# Tuning a nanobody against a DUF465 protein

The target is a DUF465 domain-containing protein from Alphaproteobacteria.

Target sequence: MDIPHELRDEFPQEISLIERMIRTNYEFRRLAERYDEVNRNIYRIESGEEPTTDEVLARFKKWRLKLKDEIAAILTKLENRM

Starting nanobody, numbered sequentially like the target: QVQLVETGGGLVQAGGSLRLSCAASGNISSIDDMGWFRQAPGKQRELVAAIFIADITDYADSVKGRFTISRDNTKGSVYLQMNSLKPEDTAVYYCAALPSMSIYYTADYWGRGTQVTVSS

Structure prediction before any mutation:
Amino acid sequence: MDIPHELRDEFPQEISLIERMIRTNYEFRRLAERYDEVNRNIYRIESGEEPTTDEVLARFKKWRLKLKDEIAAILTKLENRM
Amino acid sequence: QVQLVETGGGLVQAGGSLRLSCAASGNISSIDDMGWFRQAPGKQRELVAAIFIADITDYADSVKGRFTISRDNTKGSVYLQMNSLKPEDTAVYYCAALPSMSIYYTADYWGRGTQVTVSS
Repeated sequence: MDIPHELRDEFPQEISLIERMIRTNYEFRRLAERYDEVNRNIYRIESGEEPTTDEVLARFKKWRLKLKDEIAAILTKLENRM
Repeated sequence: QVQLVETGGGLVQAGGSLRLSCAASGNISSIDDMGWFRQAPGKQRELVAAIFIADITDYADSVKGRFTISRDNTKGSVYLQMNSLKPEDTAVYYCAALPSMSIYYTADYWGRGTQVTVSS
């Protein structure tokens, strides 16, 4: 099963950095875990495994975007220091 | 084990404000997500507001624009600022630790609750 919008799909040029940060930084790891959790919930809703309202789906998509933006900000900051 | 203690409830006139506080103690290292629920007599307990990692928030429609959830990560405290209170807001308010960002708001740990009474 190929779940779309995984972190590796969203940040293909930063996969090694993401993997290192997950191992070494608790707060980054928690952000990544929450992103994956929200993304899996969106997938279950859209595939019909967990039917819900359009409002709930839209809310989860906003949450995914917010989490992605937070991850992106951290990655950009780290790359600027390298 | 986590212990949650709510403070700040009381009696207030309609249109008034209250600020609820929730202090968490015990084994809290994995608790990133917190919420406020309320239960009026004869009604089911309902979500009022939740705050998640990255300060993502969610509110019940009935309180949007009037209530604000926030937290102080240095103290491990969560707050609910309640403005423009209505008699319909009268309930016992509970602080809760949330297990995940799921479509079902369930809680691992609950506080004892604090009474909020809004008189007309």

All structures and effects of changes here are computed predictions, not measurements.

## The binding loops around Trp63 and Arg30

Problem: What happens to binding when the nanobody carries F52K and Y104F?

Solution: It probably deteriorates sharply. Originally, Phe52 in the binder's CDR2 loop rests against target Trp63, and Tyr104 in CDR3 against target Glu50. The variant cannot be placed reliably on the target. Losing an aromatic partner for Trp63 may be costly, but the changes are not separated. The starting design stays.

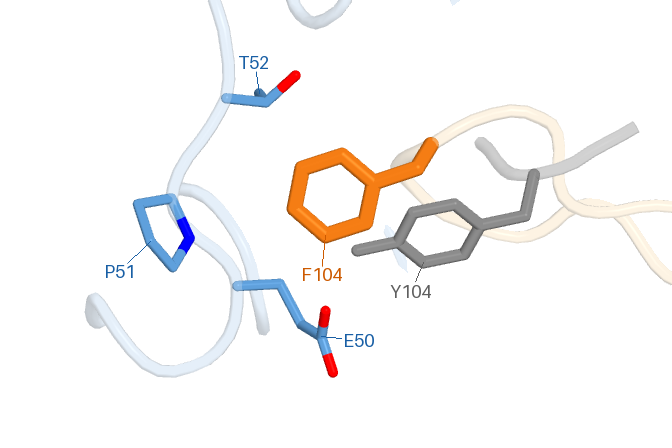
Y104F near target Glu50, Pro51 and Thr52, with the old side chain gray, the new one orange and target residues blue. Each close-up shows one of several predicted models, with close polar atoms joined by dashes; the text follows the consensus of the predictions, so the two can differ.

Problem: Does I53M in CDR2 impair binding?

Solution: Yes, predicted binding is severely impaired. Ile53 nestles against target Arg30, Leu31 and Arg34, whereas methionine yields no dependable complex. Both are hydrophobic, so isoleucine's compact, branched shape may be what matters.

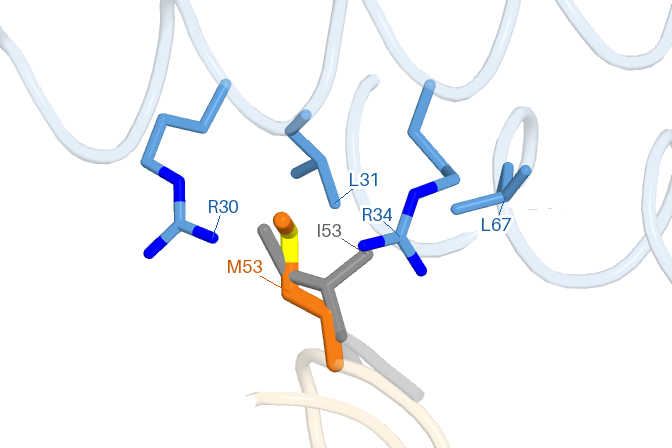
I53M beside target Arg30, Leu31 and Arg34.

Problem: Would S29R and D32T in CDR1 help or hurt?

Solution: Help, according to the prediction. Ser29 only grazes target Tyr26, while Arg29 forms a backbone hydrogen bond with it. Thr32 replaces Asp32's salt bridge to target Arg30 with close packing. Binder Asp33 and Pro99 gain contacts with target Arg34, and binder Met101 reaches target Leu67. A snugger overall fit may outweigh the lost charge pair. Both changes enter the best design so far.

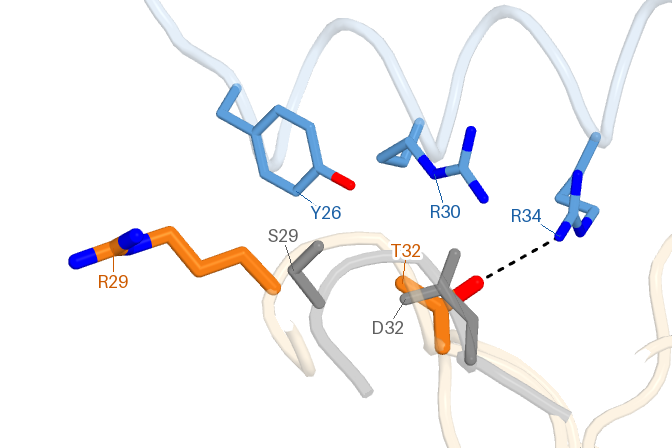
S29R and D32T with target Tyr26, Arg30 and Arg34.

## CDR3 around Met101

Problem: Can you tell whether R29L and M101F damage the interface?

Solution: Yes, binding likely suffers badly. Binder Met101 lies among target Arg34, Val38, Trp63 and Leu67, with backbone hydrogen bonds to Glu37 and Asn41. No convincing binding mode remains. A rigid ring may not fit where methionine bends, although replacing Arg29 could also contribute.

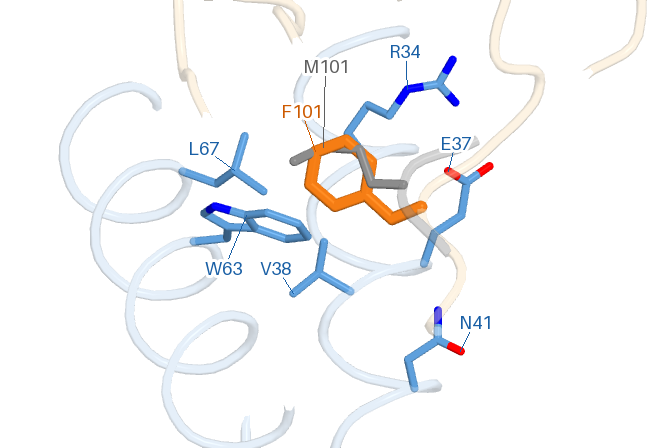
M101F among target Arg34, Val38, Trp63 and Leu67.

Problem: Do I53M and M101L give better affinity than the best design so far?

Solution: No, much poorer predicted affinity. The placement becomes uncertain, so the hydrophobic contacts at both binder positions are in doubt. I53M was already damaging alone, so this says little about Leu101.

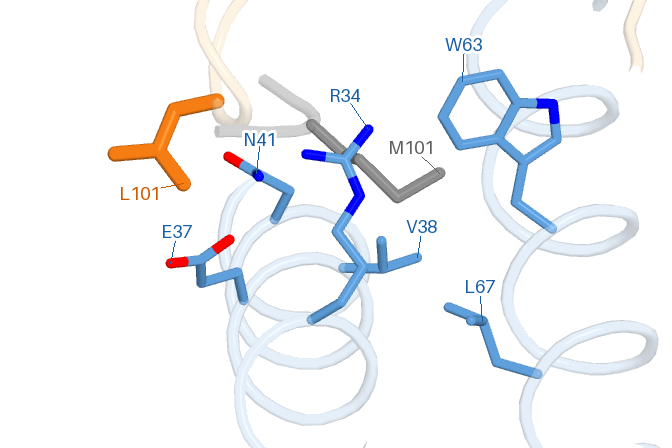
M101L among target Arg34, Val38, Trp63 and Leu67.

Problem: Judge the variant with P99S and S100G: does binding drop?

Solution: No, predicted binding climbs steeply. Ser99 gives up Pro99's backbone hydrogen bond to target Arg34, and Gly100, like the serine before it, only skims target Arg34 and Glu37. Binder Thr32 shifts its packing from target Arg30 to Arg34, and binder Ile103 gains target Asn41. The changed residues add no contacts, but a more flexible backbone may let CDR3 settle better. Both changes are kept.

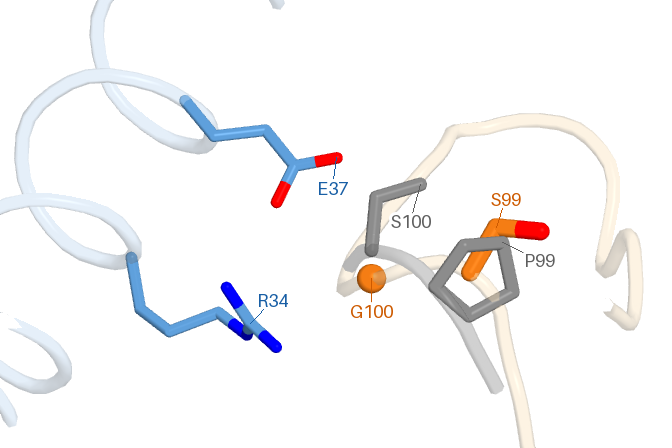
P99S and S100G near target Arg34 and Glu37.

## CDR1 and CDR2 along the target helices

Problem: What happens to binding with R29W and I56Y?

Solution: It probably weakens greatly. Beforehand, binder Arg29 bonds to target Tyr26, and Ile56 in CDR2 sits against target Trp63, Lys66 and Leu67. Afterwards there is no trustworthy arrangement. Either bulky ring might crowd the interface.

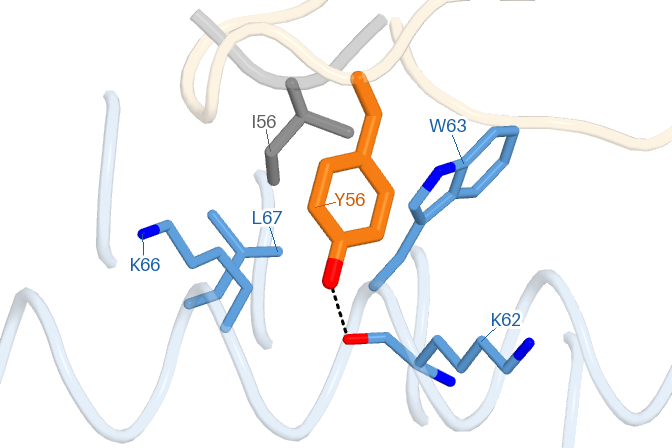
I56Y beside target Trp63, Lys66 and Leu67.

Problem: Do R29L and T32K impair binding?

Solution: Yes, heavily, in the model. Leu29 loses the bond to target Tyr26. Thr32 had hydrogen-bonded to target Arg30 and leaned on Arg34, but Lys32 scarcely reaches Arg30, plausibly because like charges repel. Binder Asp33 gains a salt bridge to that arginine, while binder Met101 loses target Leu67.

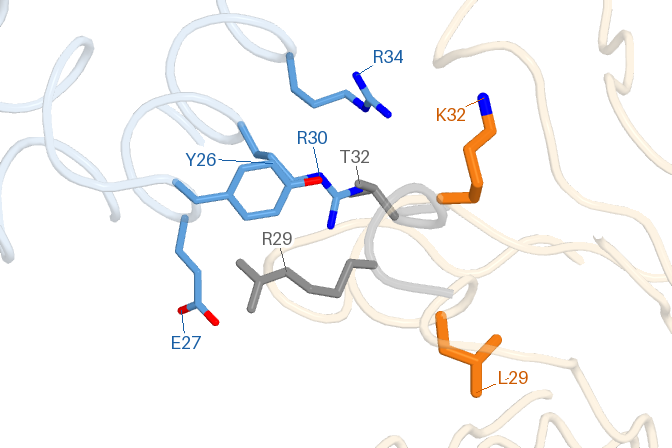
R29L and T32K with target Tyr26, Arg30 and Arg34.

Problem: Would R29Q and A54V help or hurt?

Solution: Neither, really, as predicted. Gln29 preserves the backbone bond to target Tyr26, suggesting that a positive charge is unnecessary here. Val54 in CDR2 meets target Glu70 as alanine did, though binder Thr32 stops packing against target Arg34. Neither change is kept.

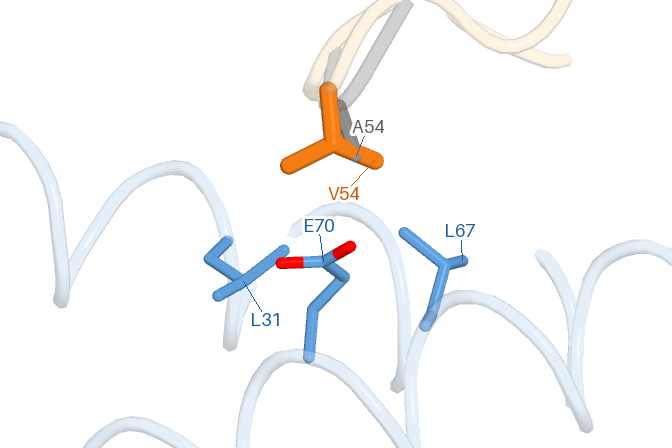
A54V near target Leu31, Leu67 and Glu70.

## CDR3 and the hydrophobic residues of CDR2

Problem: Can you tell whether S102N in CDR3 damages the interface?

Solution: No, it likely benefits binding. Both polar side chains only brush target Glu37, Asn41 and Phe60. Binder Asp58 loses its packing against target Arg59, and binder Met101 its backbone bond to target Asn41. These contacts do not explain the gain. Asn102 joins the best design so far.

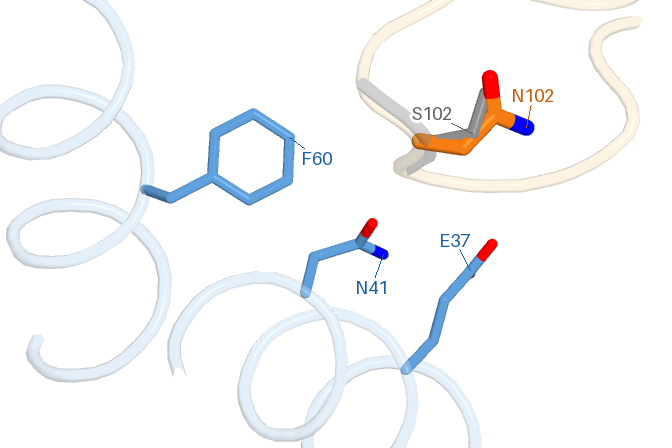
S102N near target Glu37, Asn41 and Phe60.

Problem: In this background, does I53M give better affinity?

Solution: No, far poorer predicted affinity. Met53 reaches the same target residues as isoleucine: Arg30, Leu31 and Arg34. Binder Met101 regains its bond to target Asn41, but binder Asp33 and Ile103 lose packing against target Arg34 and Ile45, respectively. The longer side chain may disturb the fit elsewhere.

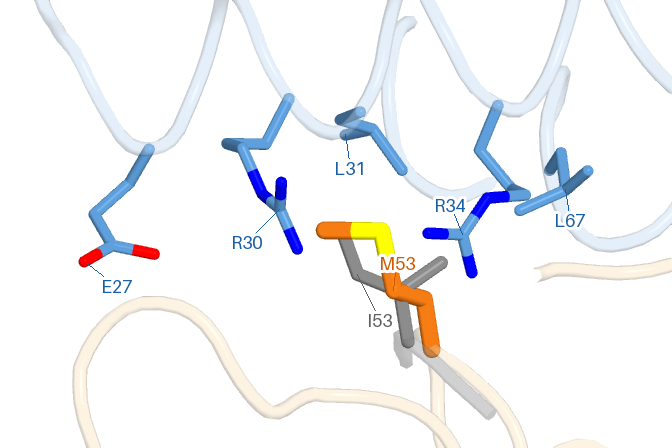
I53M with target Arg30, Leu31 and Arg34.

Problem: Judge the Y104H variant: does binding drop?

Solution: No, predicted binding holds steady. Binder Tyr104 lies against target Glu50 and hydrogen-bonds to it, while the shorter histidine hardly makes contact. This interaction with a target loop seems dispensable. Tyr104 stays.

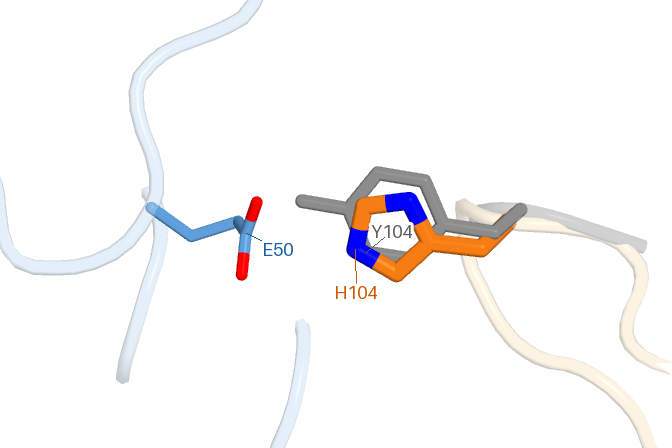
Y104H beside target Glu50.

Problem: What happens to binding with I53V and I56L?

Solution: It probably deteriorates. Val53 still meets target Arg30, Leu31 and Arg34, and Leu56 still meets target Trp63, Lys66 and Leu67. Unchanged partners do not explain the loss, though valine's smaller volume or leucine's different branching could loosen the fit.

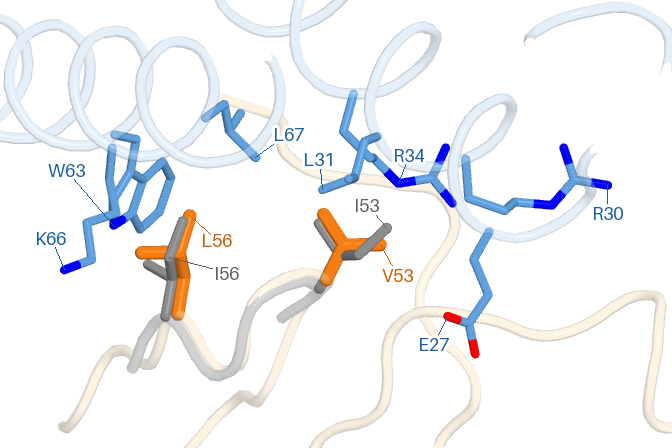
I53V and I56L with target Arg30, Leu31, Arg34, Trp63, Lys66 and Leu67.

## CDR3 and its neighbours

Problem: Do T32Y and G100Y impair binding?

Solution: Yes, a large loss is predicted. Tyr32 trades threonine's hydrogen bond to target Arg30 for packing against target Tyr26, Glu27 and Arg30. Tyr100 stays as marginal to the interface as glycine. Binder Arg29 loses its bond to Tyr26, and binder Ile103 loses target Ile45 and Glu50, suggesting that the added bulk displaces the loops.

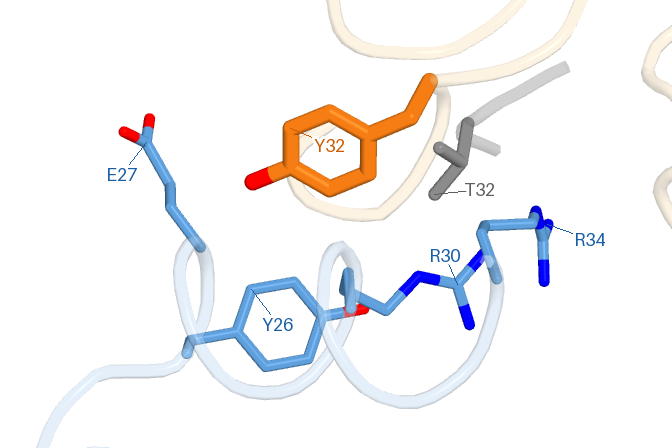
T32Y with target Tyr26, Glu27 and Arg30.

Problem: Would G100Y and Y105F in CDR3 help or hurt?

Solution: Hurt, and badly, by the prediction. Phe105 settles against target Trp63, which tyrosine only grazed, and binder Ile103 gains target Val56. However, Tyr100 only brushes target Glu37, binder Met101 loses its backbone bond there, and binder Asp33 loses packing against target Arg34. Both Tyr100 variants fare poorly, which casts suspicion on that change without isolating it.

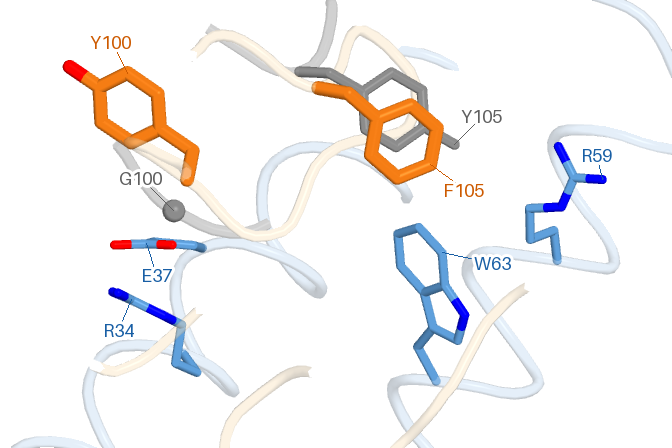
G100Y and Y105F with target Arg34, Glu37, Arg59 and Trp63.

Problem: Can you tell whether Y104R damages the interface?

Solution: No, binding likely holds. Arginine could in principle pair with target Glu50, but it makes no lasting contact. Losing tyrosine's interactions again seems to cost little, and the change is not adopted.

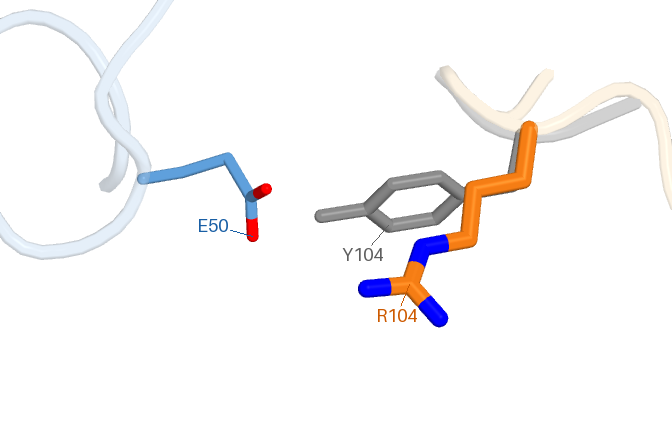
Y104R near target Glu50.

## CDR1 beside Tyr26

Problem: Does S30T give better affinity than the best design so far?

Solution: No, about equal predicted affinity. Binder Ser30 lightly touches target Tyr26 and Arg30, and threonine adds a backbone hydrogen bond to Arg30. Such a bond may merely replace one to water. Serine stays.

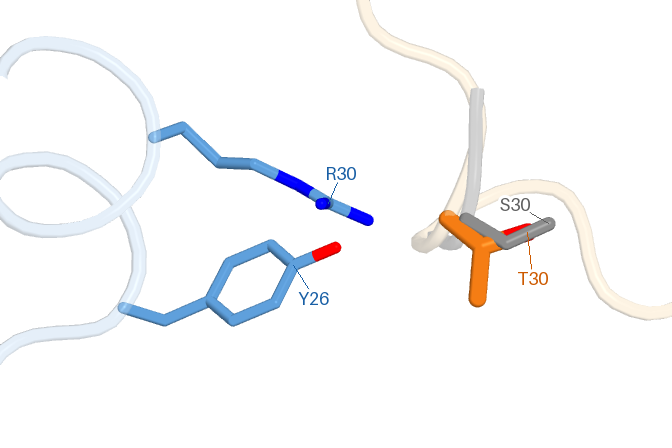
S30T with target Tyr26 and Arg30.

Problem: Judge the S30N variant: does binding drop?

Solution: No, it is expected to hold steady. Binder Asn30 forms the backbone bond to target Arg30 and also hydrogen-bonds to target Tyr26. Extra polar contacts here again bring no clear benefit, so serine remains.

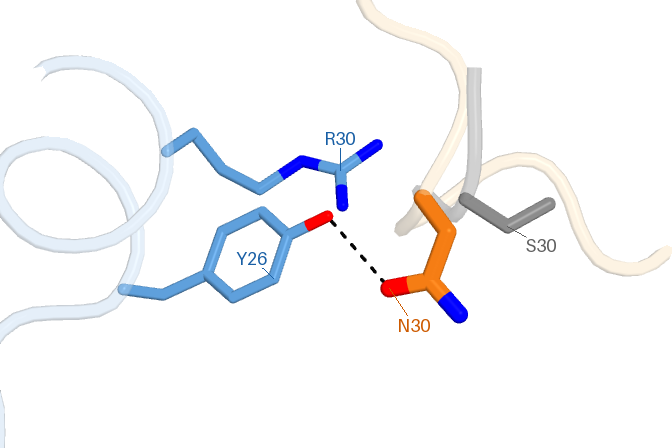
S30N with target Tyr26 and Arg30.

## The whole interface

The best design overall carries S29R, D32T, P99S, S100G and S102N. Its interface is modelled with confidence, and it is predicted to bind far better than the starting nanobody.

Final sequence: QVQLVETGGGLVQAGGSLRLSCAASGNIRSITDMGWFRQAPGKQRELVAAIFIADITDYADSVKGRFTISRDNTKGSVYLQMNSLKPEDTAVYYCAALSGMNIYYTADYWGRGTQVTVSS

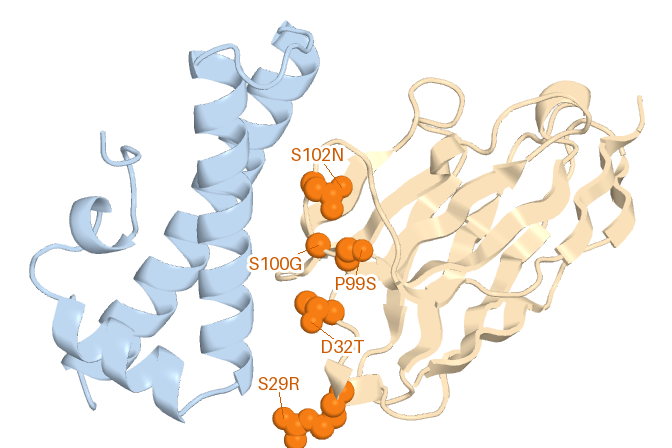
The final complex, with the target pale blue, the binder pale orange and the changed side chains as orange spheres.

The predictions favor a closely fitted hydrophobic centre. Binder Ile53 sits against target Arg30, Leu31 and Arg34, while binder Phe52, Ile56 and Met101 gather around target Trp63, and binder Ile103 covers target Ile45 and Phe60. Binder Asp33 and Asp58 supply negative charges for target Arg34 and Arg59.

Around this centre, the predictions favor arginine or glutamine at binder position 29, threonine at 32, a flexible Ser99 and Gly100 pair, and asparagine at 102. Positions 30 and 104 tolerate the polar replacements tried. The clearest thing to avoid is methionine at 53. Lysine at 32 or 52, leucine at 29, and aromatic rings at 29, 32, 56, 100 or 101 also look unfavorable, although each was tried only alongside another change.